# Recognition of a ribosomal L25p family protein by an antibody Fv

The target, a ribosomal L25p family protein from Actinomycetaceae: MADVIRLEATVRTDFGKGFARRSRMAGKVPAVVYGPNLAPVHVELPGHEVFMIVKNNRQATLSIAFDGKEQLAVIKDVQRHPVRRDILHVDLVAVEG

The starting Fv: VH: EVQLVESGGGLVKPGGSLRLSCAASGFTLSSFAMNWVRQAPGKGLEWVGRINPKGLIVPTDYAAPVKGRFTISRDDSKNTLYLQMNSLKSEDTAVYYCTTVYKDLLTGKYFDYWGQGTLVTVSS VL: QSVLTQPPSVSGAPGQRVTISCTGSSSNIGRGLNVYWYQQLPGTAPKLIIYGKNNRPSGVPDRFSASKSGPSASLAITGLQAEDEADYYCQSAEIGSSLTLVFGTGTKVTVL

Backbone model:
């Protein structure tokens, strides 16, 4: 069994609180993949899979698949609603295996 | 044509302050993660800190020896990066570079931009 | 602050191969973060010669190559030429409570 969890992602073209909220209502979680020498890529991740990873294996290495590419990343930070606790956004830092 | 031009270096006494500028031309500074890197005379490269691109809600990161004393900022209207240096020490004596080494995953484009450096001397 | 360890100097005759080691840890290179290599000629700003695994920017000759294994990386220069005499630095990053960059201690390459 591979140690890397693969997530299908869609590159985001719309930003702002209204767009992020609509994405979450559609079952997606906004995220960013960035690095110290890497342009940020803003994506939408499948919300249920993200929830399960954060709950059960937050330290996992993820393979973020978008536009025919795959980028390894790790969770750096998870932003949650202060009352409801649902995941609002995930910050991912790119790594290479 | 891409250029990064640092300015504002000079001689300052310990405990003093100095503000460095890095003027960018040929690209939009706020689209890139920008770093300050310093090099003491005859010594190696040392990372100082990084400001993230506009729209990335991630805090500015600093190297431990300068955290709390140095502040990186950006003025998008002037396409200029700044380094505010307070409580300067002799150990801060160095040439200071603004730089970005940066890859765009979506396009595959690659960027390697360095300024010429500006010398800061902290001496009694 | 973390640092990547490099030999202070290496030397070789023209046409020879030299290698420069870059030893990190499980928190930087060993975590899978990329290793970048820079050449610095006297009196000039550093210039990137290797990025990612083993990619060369346009204009960097193919006699420069790099590899990494575990917490360590290596730069190789084959067909050593007089203009290769410079200081060389590796650079990686560390992921902790913050995302920091870490440079190597630097290596002076001397062409005999």
């Amino acid at each position: 069994m591979a140690d890397v969890i693969r997530l299908e992602a869609t590159v985001r073209t719309d930003f702002g609180k209204g767009f992020a909220r609509r994405s979450r209502m559609a079952g997606k979680v906004p995220a960013v993949v960035y690095g110290p020498n890497l342009a940020p890529v803003h994506v939408e991740l499948p919300g249920h899979e993200v929830f399960m990873i954060v709950k059960n294996n937050r330290q996992a290495t993820l393979s973020i698949a978008f536009d025919g590419k795959e980028q390894l990343a790790v969770i750096k930070d998870v932003q949650r609603h202060p009352v409801r606790r649902d995941i609002l956004h995930v910050d991912l830092v790119a790594v290479e295996g | 044509e891409v250029q990064l031009v640092e300015s504002g270096g000079g001689l300052v006494k310990p405990g003093g302050s100095l503000r460095l500028s890095c003027a960018a031309s040929g690209f939009t500074l706020s689209s890139f993660a920008m770093n300050w890197v310093r090099q003491a005379p005859g010594k190696g490269l040392e990372w100082v800190g990084r400001i993230n691109p506009k729209g990335l809600i991630v805090p500015t990161d600093y190297a431990a020896p300068v955290k709390g004393r140095f502040t990186i900022s950006r003025d998008d209207s002037k396409n200029t990066l700044y380094l505010q240096m307070n409580s300067l020490k002799s150990e801060d004596t160095a040439v200071y570079y603004c730089t970005t080494v940066y890859k765009d995953l979506l396009t595959g484009k690659y960027f390697d931009y360095w300024g010429q450096g500006t010398l800061v001397t902290v001496s009694s | 602050q973390s640092v990547l360890t490099q030999p202070p100097s290496v030397s070789g005759a023209p046409g020879q191969r030299v290698t420069i080691s870059c030893t990190g840890s499980s928190s930087n290179i060993g975590r899978g973060l990329n290793v970048y290599w820079y050449q610095q000629l006297p009196g000039t700003a550093p210039k990137l010669i290797i990025y990612g695994k083993n990619n060369r920017p346009s204009g960097v000759p193919d006699r420069f190559s790099a590899s990494k294994s575990g917490p360590s990386a290596s730069l190789a220069i084959t067909g050593l030429q007089a203009e290769d005499e410079a200081d060389y630095y590796c650079q990686s990053a560390e992921i902790g409570s913050s995302l920091t960059l870490v440079f190597g201690t630097g290596t002076k390459v001397t062409v005999l």

The site centered on the target loop from Gly35 to Pro40, together with strand residues including Tyr34, Val41, Phe66, Lys76 and Val93, and Glu96 near the C-terminus. Antibody residues are marked HC (heavy chain) or LC (light chain), and unmarked residues belong to the target. Numbering is sequential along each chain.

All structures and binding effects were predicted by computation, not measured experimentally. Each mutant was built on and compared with the reference, the best design up to that point.

(1) LC Gln91Arg and LC Leu99Phe altered CDR-L3, where the glutamine had grazed Asn37 and the leucine had rested against Tyr34, Gly35, Pro36 and Val93. The pair was predicted to be severely damaging. No reliable binding mode emerged, so contacts could not explain the loss.

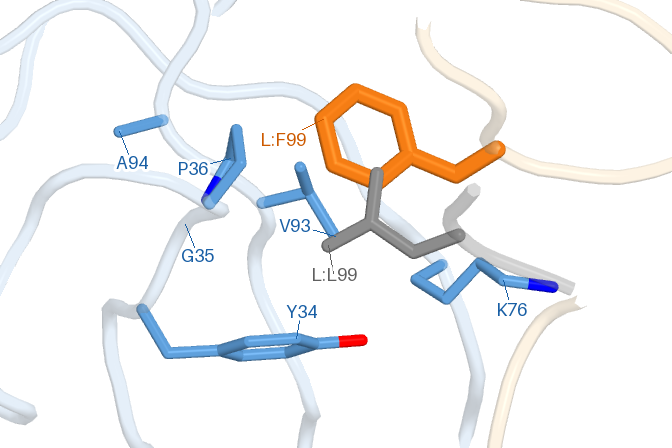
LC Leu99Phe near Tyr34, Pro36 and Val93, with the old side chain gray, the new one orange and target residues blue. Only one of the repeated predictions is pictured each time, with dashes for its possible hydrogen bonds; the description keeps to bonds found in a majority of the models.

(2) HC Leu56Tyr, at a CDR-H2 position touching Val32, Tyr34 and Pro40, accompanied LC Leu99Phe, at the contact with Tyr34 to Pro36 and Val93. This mutant was expected to be a much weaker binder. Its placement was again uncertain, casting suspicion on the shared phenylalanine.

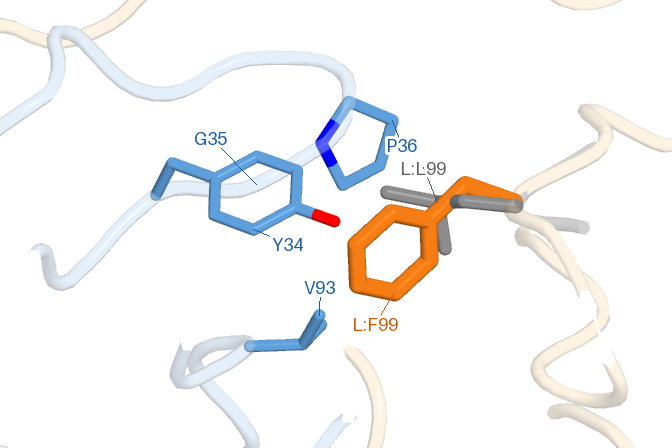
LC Leu99Phe, superimposed on the reference pose, beside Tyr34, Gly35, Pro36 and Val93.

(3) HC Asn35Gln and HC Arg50Leu replaced residues that had, respectively, brushed and pressed against Pro36. The result was computed to be unfavorable. The glutamine hydrogen-bonded to Asn37 and the leucine still met Pro36, but the light chain lost contacts at Tyr34, Val93 and Glu96. A shift in seating may have outweighed the new bond.

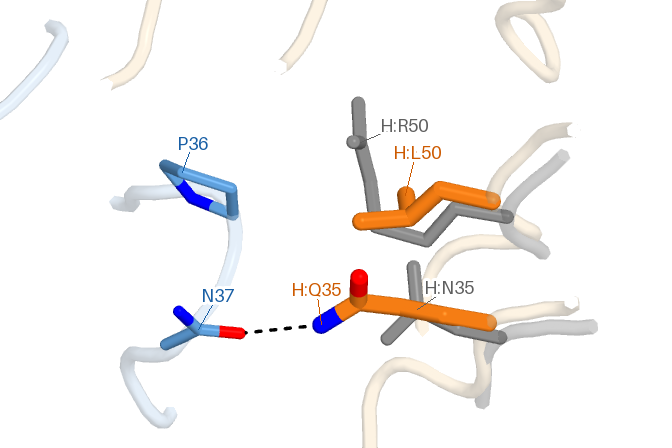
HC Asn35Gln and HC Arg50Leu with Pro36 and Asn37.

(4) HC Leu105Phe enlarged a CDR-H3 residue lying against Leu38, Val41, Phe66 and Gln71, while LC Gly32Asp replaced a glycine that shared a backbone hydrogen bond with Glu96. Much weaker binding was expected. The phenylalanine kept the same partners, whereas the aspartate lost the bond and only skimmed Thr61 and Val95. The glycine may have permitted a close backbone approach, though the phenylalanine could also have contributed.

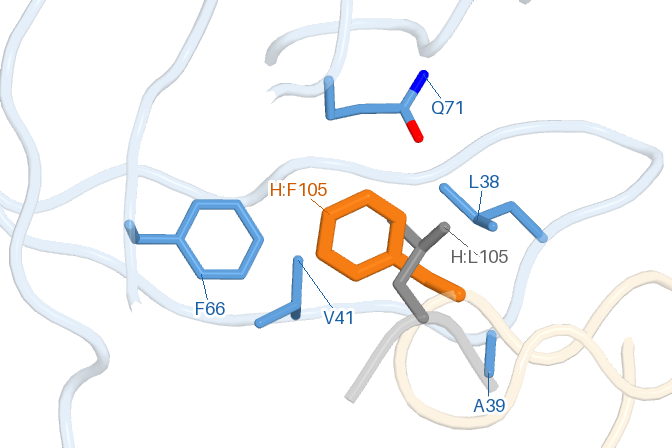
HC Leu105Phe among Leu38, Val41, Phe66 and Gln71.

(5) HC Pro53Thr, HC Tyr102Ser and LC Leu101Ile changed a proline touching Pro40, a tyrosine touching Leu38 and Ala39, and a leucine touching Pro36. The combination was predicted to be advantageous and became the reference. Threonine and isoleucine retained those partners, the serine met Asn37 instead, and HC Arg50 eased away from Pro36. The smaller serine perhaps helped CDR-H3 settle against the loop, but its effect was not isolated.

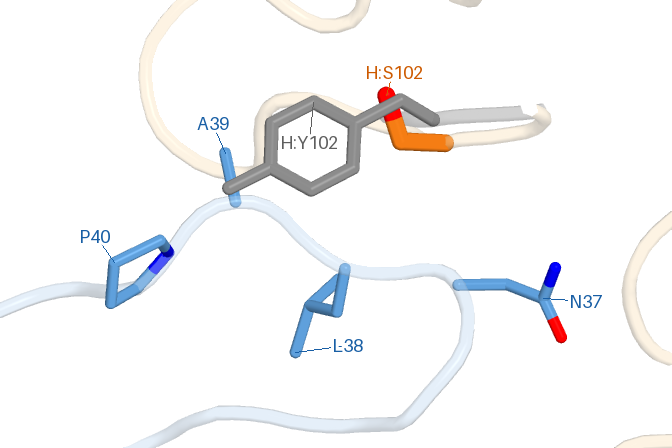
HC Tyr102Ser alongside the loop from Asn37 to Pro40.

(6) LC Gly32Glu, LC Gln91Arg and LC Leu99Lys introduced charges. The glycine had bonded to Glu96, the glutamine now hydrogen-bonded to Asn37, and the leucine had covered Tyr34 to Pro36 and Val93. The set was computed to be highly unfavorable and gave no dependable complex. Lysine plausibly suited the leucine's nonpolar patch poorly, since burying a charge is costly.

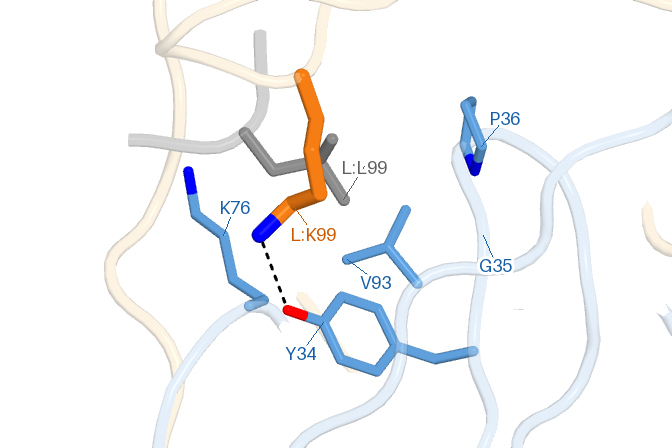
LC Leu99Lys near Tyr34, Pro36, Lys76 and Val93.

(7) HC Leu56Val shortened the side chain spanning Val32, Tyr34 and Pro40, and LC Ile101Met changed a contact with Pro36. A weaker binder was expected. Methionine kept Pro36, but valine reached only Pro40. The lost hydrophobic packing probably mattered more than the return of HC Arg50 to Pro36 or a new backbone hydrogen bond between HC Leu106 and Lys69.

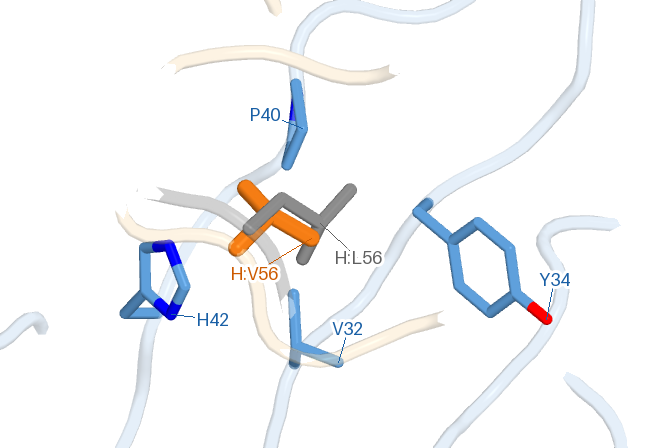
HC Leu56Val with Val32, Tyr34, Pro40 and His42.

(8) HC Leu56Ile, HC Leu106Pro and LC Gly32Ile came together. The first leucine had touched Val32, Tyr34 and Pro40, the second Val11, Val41 and Phe66, and the glycine had bonded to Glu96. The substitutions were predicted to be very damaging. HC Ile56 kept only Pro40, and the proline traded its packing for a backbone hydrogen bond with Lys69. LC Ile32 met Val95, while Glu96 lost both its backbone bond and a salt bridge to LC Lys68. These scattered losses probably added up.

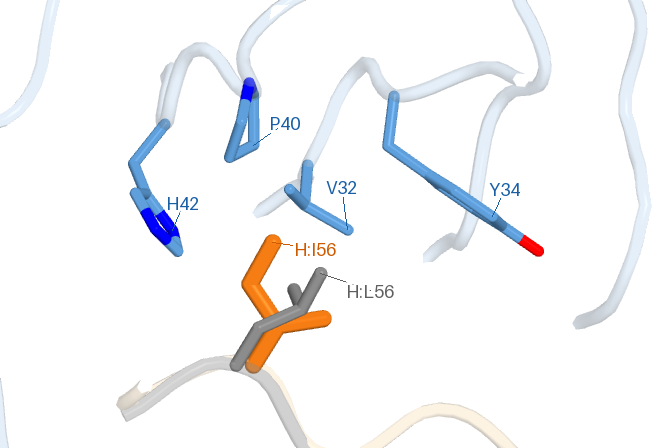
HC Leu56Ile near Val32, Tyr34 and Pro40.

(9) HC Leu56Phe and LC Leu99Tyr put rings in place of two leucines adjoining Tyr34, the first also touching Val32 and Pro40, the second Gly35, Pro36 and Val93. The mutant was expected to bind far more weakly and could not be placed reliably. As in mutant 2, aromatic shapes may have fitted poorly where leucine had sat.

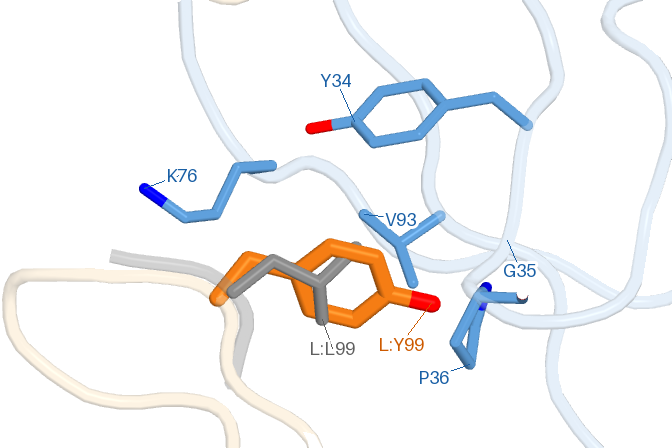
LC Leu99Tyr beside Tyr34, Gly35, Pro36 and Val93.

(10) HC Arg50Ser and LC Gly52Gln altered marginal contacts with Pro36 and Glu96, respectively, while HC Leu105Ala truncated the side chain on Leu38, Val41, Phe66 and Gln71. This was computed to be strongly unfavorable. Neither serine nor alanine held a steady contact, and the glutamine remained peripheral. LC Leu33 gained Val95, but HC Ser102 left Asn37. Uncovering the leucine's largely hydrophobic patch was the likeliest cost.

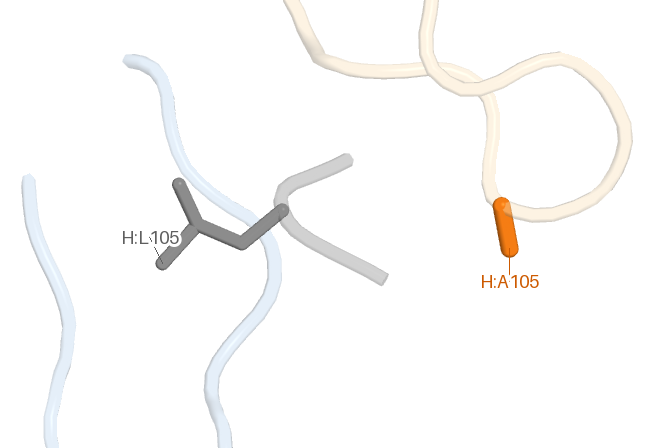
HC Leu105Ala, with the reference superimposed on the mutant pose and no target residue near enough to draw.

(11) HC Lys103Leu and HC Asp104Glu modified CDR-H3, where the lysine's backbone had paired with those of Asn37 and Ala39 and the aspartate had leaned on Ala39. Computed to be favorable, both were carried forward. The leucine preserved the hydrogen bonds and added packing against Leu38. That nonpolar contact may have compensated for the glutamate's looser touch on Ala39 and for lost contacts between HC Ser102 and Asn37 and between HC Leu105 and Phe66.

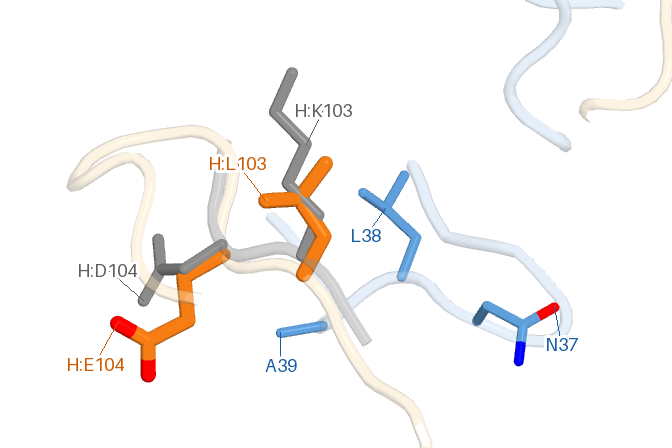
HC Lys103Leu and HC Asp104Glu along Asn37, Leu38 and Ala39.

(12) HC Arg50Gly, HC Val58Leu and LC Ser97Tyr replaced an arginine grazing Pro36, a valine on Tyr34 and a serine with a backbone hydrogen bond to Lys76. Together they were predicted to be highly damaging. Leucine and tyrosine kept those interactions, but the glycine made none and LC Ile101 lost Pro36. These modest changes did not explain so large an effect; the arginine may have supported neighboring loops.

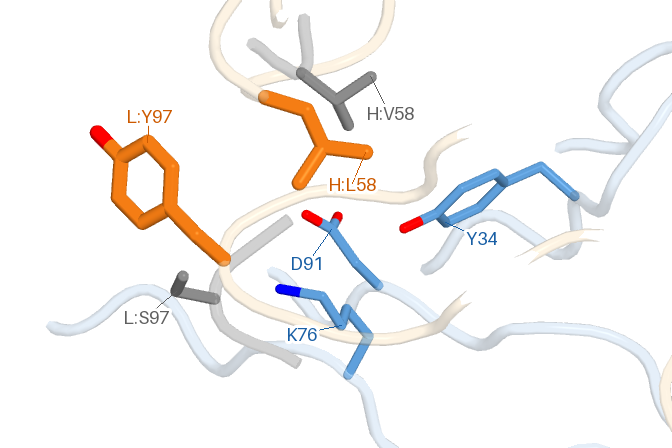
HC Val58Leu and LC Ser97Tyr with Tyr34, Lys76 and Asp91.

(13) LC Lys53Arg and LC Ala93Val enlarged residues touching Glu96 and Pro36, respectively. The mutant was expected to be a weaker binder, even though the arginine gained a salt bridge and a backbone hydrogen bond with Glu96, and packing on Pro36 and Val95 increased elsewhere. The valine stayed on Pro36 but possibly displaced CDR-L3, since LC Gly96 lost its bond to Lys76 and LC Leu99 lost Gly35.

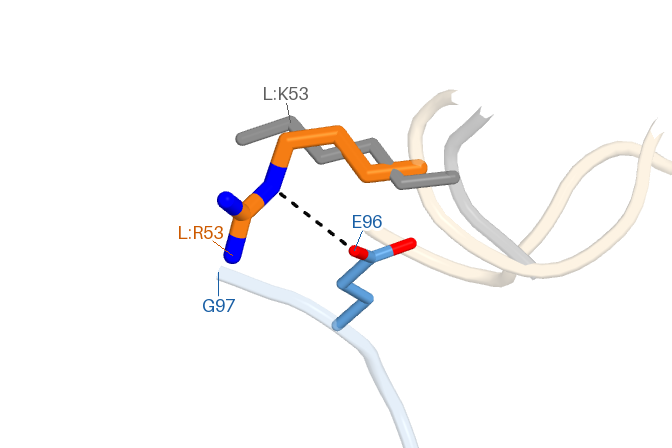
LC Lys53Arg beside the target's Glu96 and Gly97.

(14) HC Leu105Ile, LC Gln91Arg and LC Leu99Val affected, in turn, packing on Leu38, Val41 and Gln71, the hydrogen bond to Asn37, and the cover over Tyr34 to Pro36 and Val93. The outcome was computed to be very unfavorable, with no credible binding geometry. Smaller as well as larger replacements of LC Leu99 had now accompanied this result, suggesting a need for its particular shape, although LC Gln91Arg was also a recurring suspect.

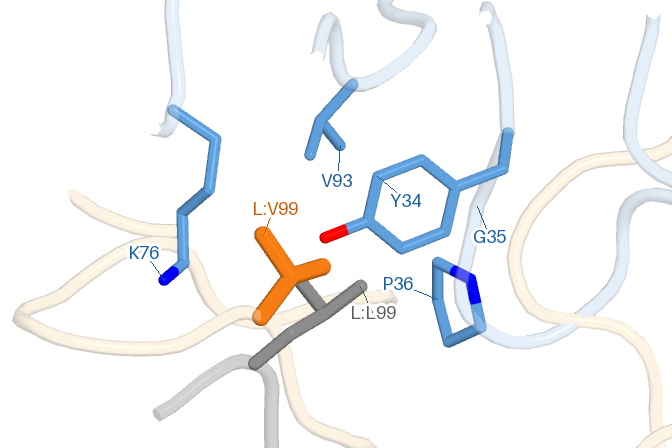
LC Leu99Val, overlaid on the reference pose, near Tyr34, Pro36 and Val93.

(15) HC Leu103Tyr changed the residue bonded to Asn37 and Ala39 and resting on Leu38; LC Leu33Phe changed one that skimmed Val93 to Val95. The pair was predicted to be tolerated, without clear gain, and the reference was retained. Tyrosine kept the same interactions, presumably because backbone pairing depended little on the side chain. Phenylalanine settled against Val93 and Val95, a gain perhaps offset by loss of the bond between LC Gly96 and Lys76.

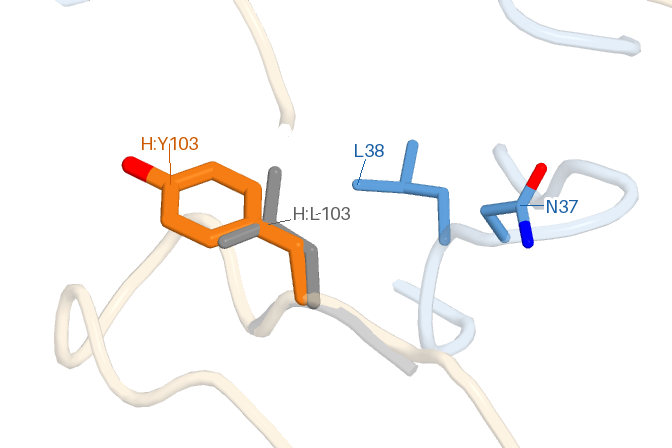
HC Leu103Tyr next to Asn37 and Leu38.

(16) HC Val58Lys and LC Ser98Asp replaced a valine on Tyr34 and a serine at the edge of Lys76. This mutant was expected to be a stronger binder and became the reference. The lysine lay against Asp77, though close to the like charge of Lys76, which the aspartate only grazed. HC Ile57 gained Asp77 and Val78, and HC Leu56 exchanged Pro40 for Asp91. Broader CDR-H2 contact with the strands was a plausible cause, but neither substitution could be credited alone.

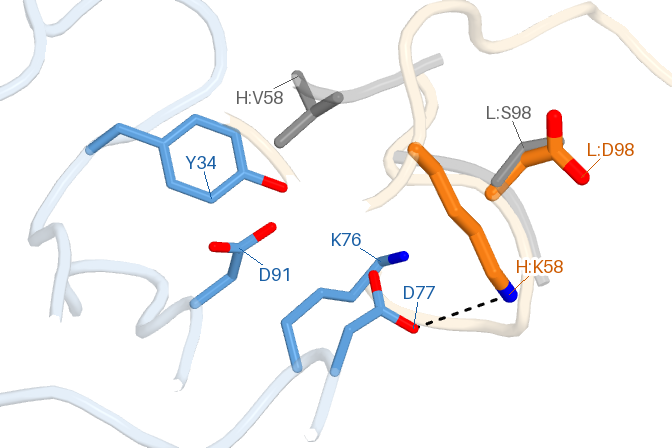
HC Val58Lys and LC Ser98Asp with Tyr34, Lys76, Asp77 and Asp91.

(17) LC Leu99Arg and LC Ile101Thr put polar groups at two positions touching Pro36, the first also contacting Tyr34, Gly35 and Val93. The change was predicted to be severely damaging. No trustworthy complex was obtained, so lost hydrophobic complementarity around Pro36 remained an inference.

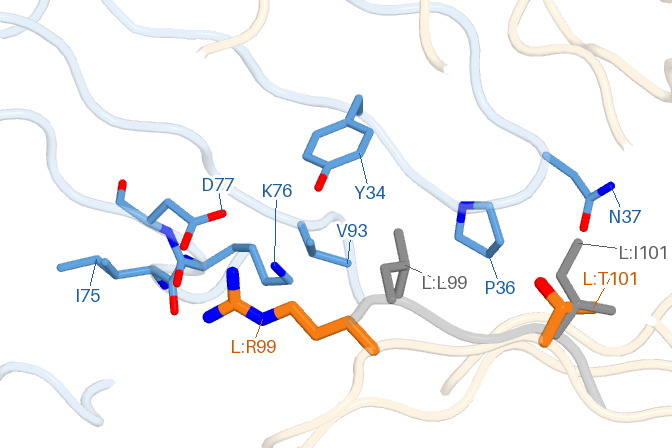
LC Leu99Arg and LC Ile101Thr, overlaid on the reference pose, near Tyr34, Pro36, Asn37 and Val93.

The best design was mutant 16, which had a confidently modelled interface and was expected to be a much stronger binder than the starting Fv. It carried HC Pro53Thr, HC Val58Lys, HC Tyr102Ser, HC Lys103Leu, HC Asp104Glu, LC Ser98Asp and LC Leu101Ile.

Its sequence: VH: EVQLVESGGGLVKPGGSLRLSCAASGFTLSSFAMNWVRQAPGKGLEWVGRINTKGLIKPTDYAAPVKGRFTISRDDSKNTLYLQMNSLKSEDTAVYYCTTVSLELLTGKYFDYWGQGTLVTVSS VL: QSVLTQPPSVSGAPGQRVTISCTGSSSNIGRGLNVYWYQQLPGTAPKLIIYGKNNRPSGVPDRFSASKSGPSASLAITGLQAEDEADYYCQSAEIGSDLTIVFGTGTKVTVL

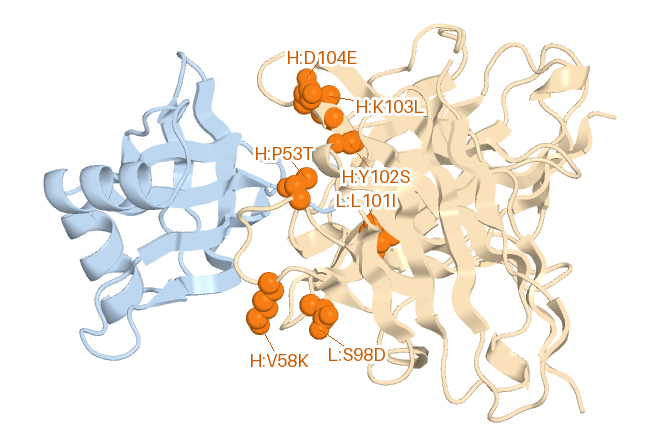
The final complex, with the target pale blue, the Fv pale orange and side chains differing from the start as orange spheres.

Because substitutions always came in groups, preferences at single positions were inferred. The predictions favored close aliphatic packing around Pro36 from LC Leu99, LC Ile101 and the small LC Ala93, with LC Gln91 hydrogen-bonding to Asn37. In CDR-H3 they favored backbone pairing with Asn37 and Ala39, leucine or tyrosine at HC 103 against Leu38, and leucines at HC 105 and HC 106 over Val41 and Phe66. CDR-H2 fared best with HC Leu56 reaching Val32 and Tyr34, and HC Ile57 and HC Lys58 beside Asp77, the lysine introduced with LC Asp98. Glu96 was held by the backbone of LC Gly32 and the charge of LC Lys68.

The predictions disfavored every mutant that replaced LC Leu99, LC Gly32, HC Leu56, HC Leu105 or HC Arg50, or that put arginine at LC 91. They also disfavored extra hydrogen bonds or salt bridges when these came at the expense of packing around the central loop.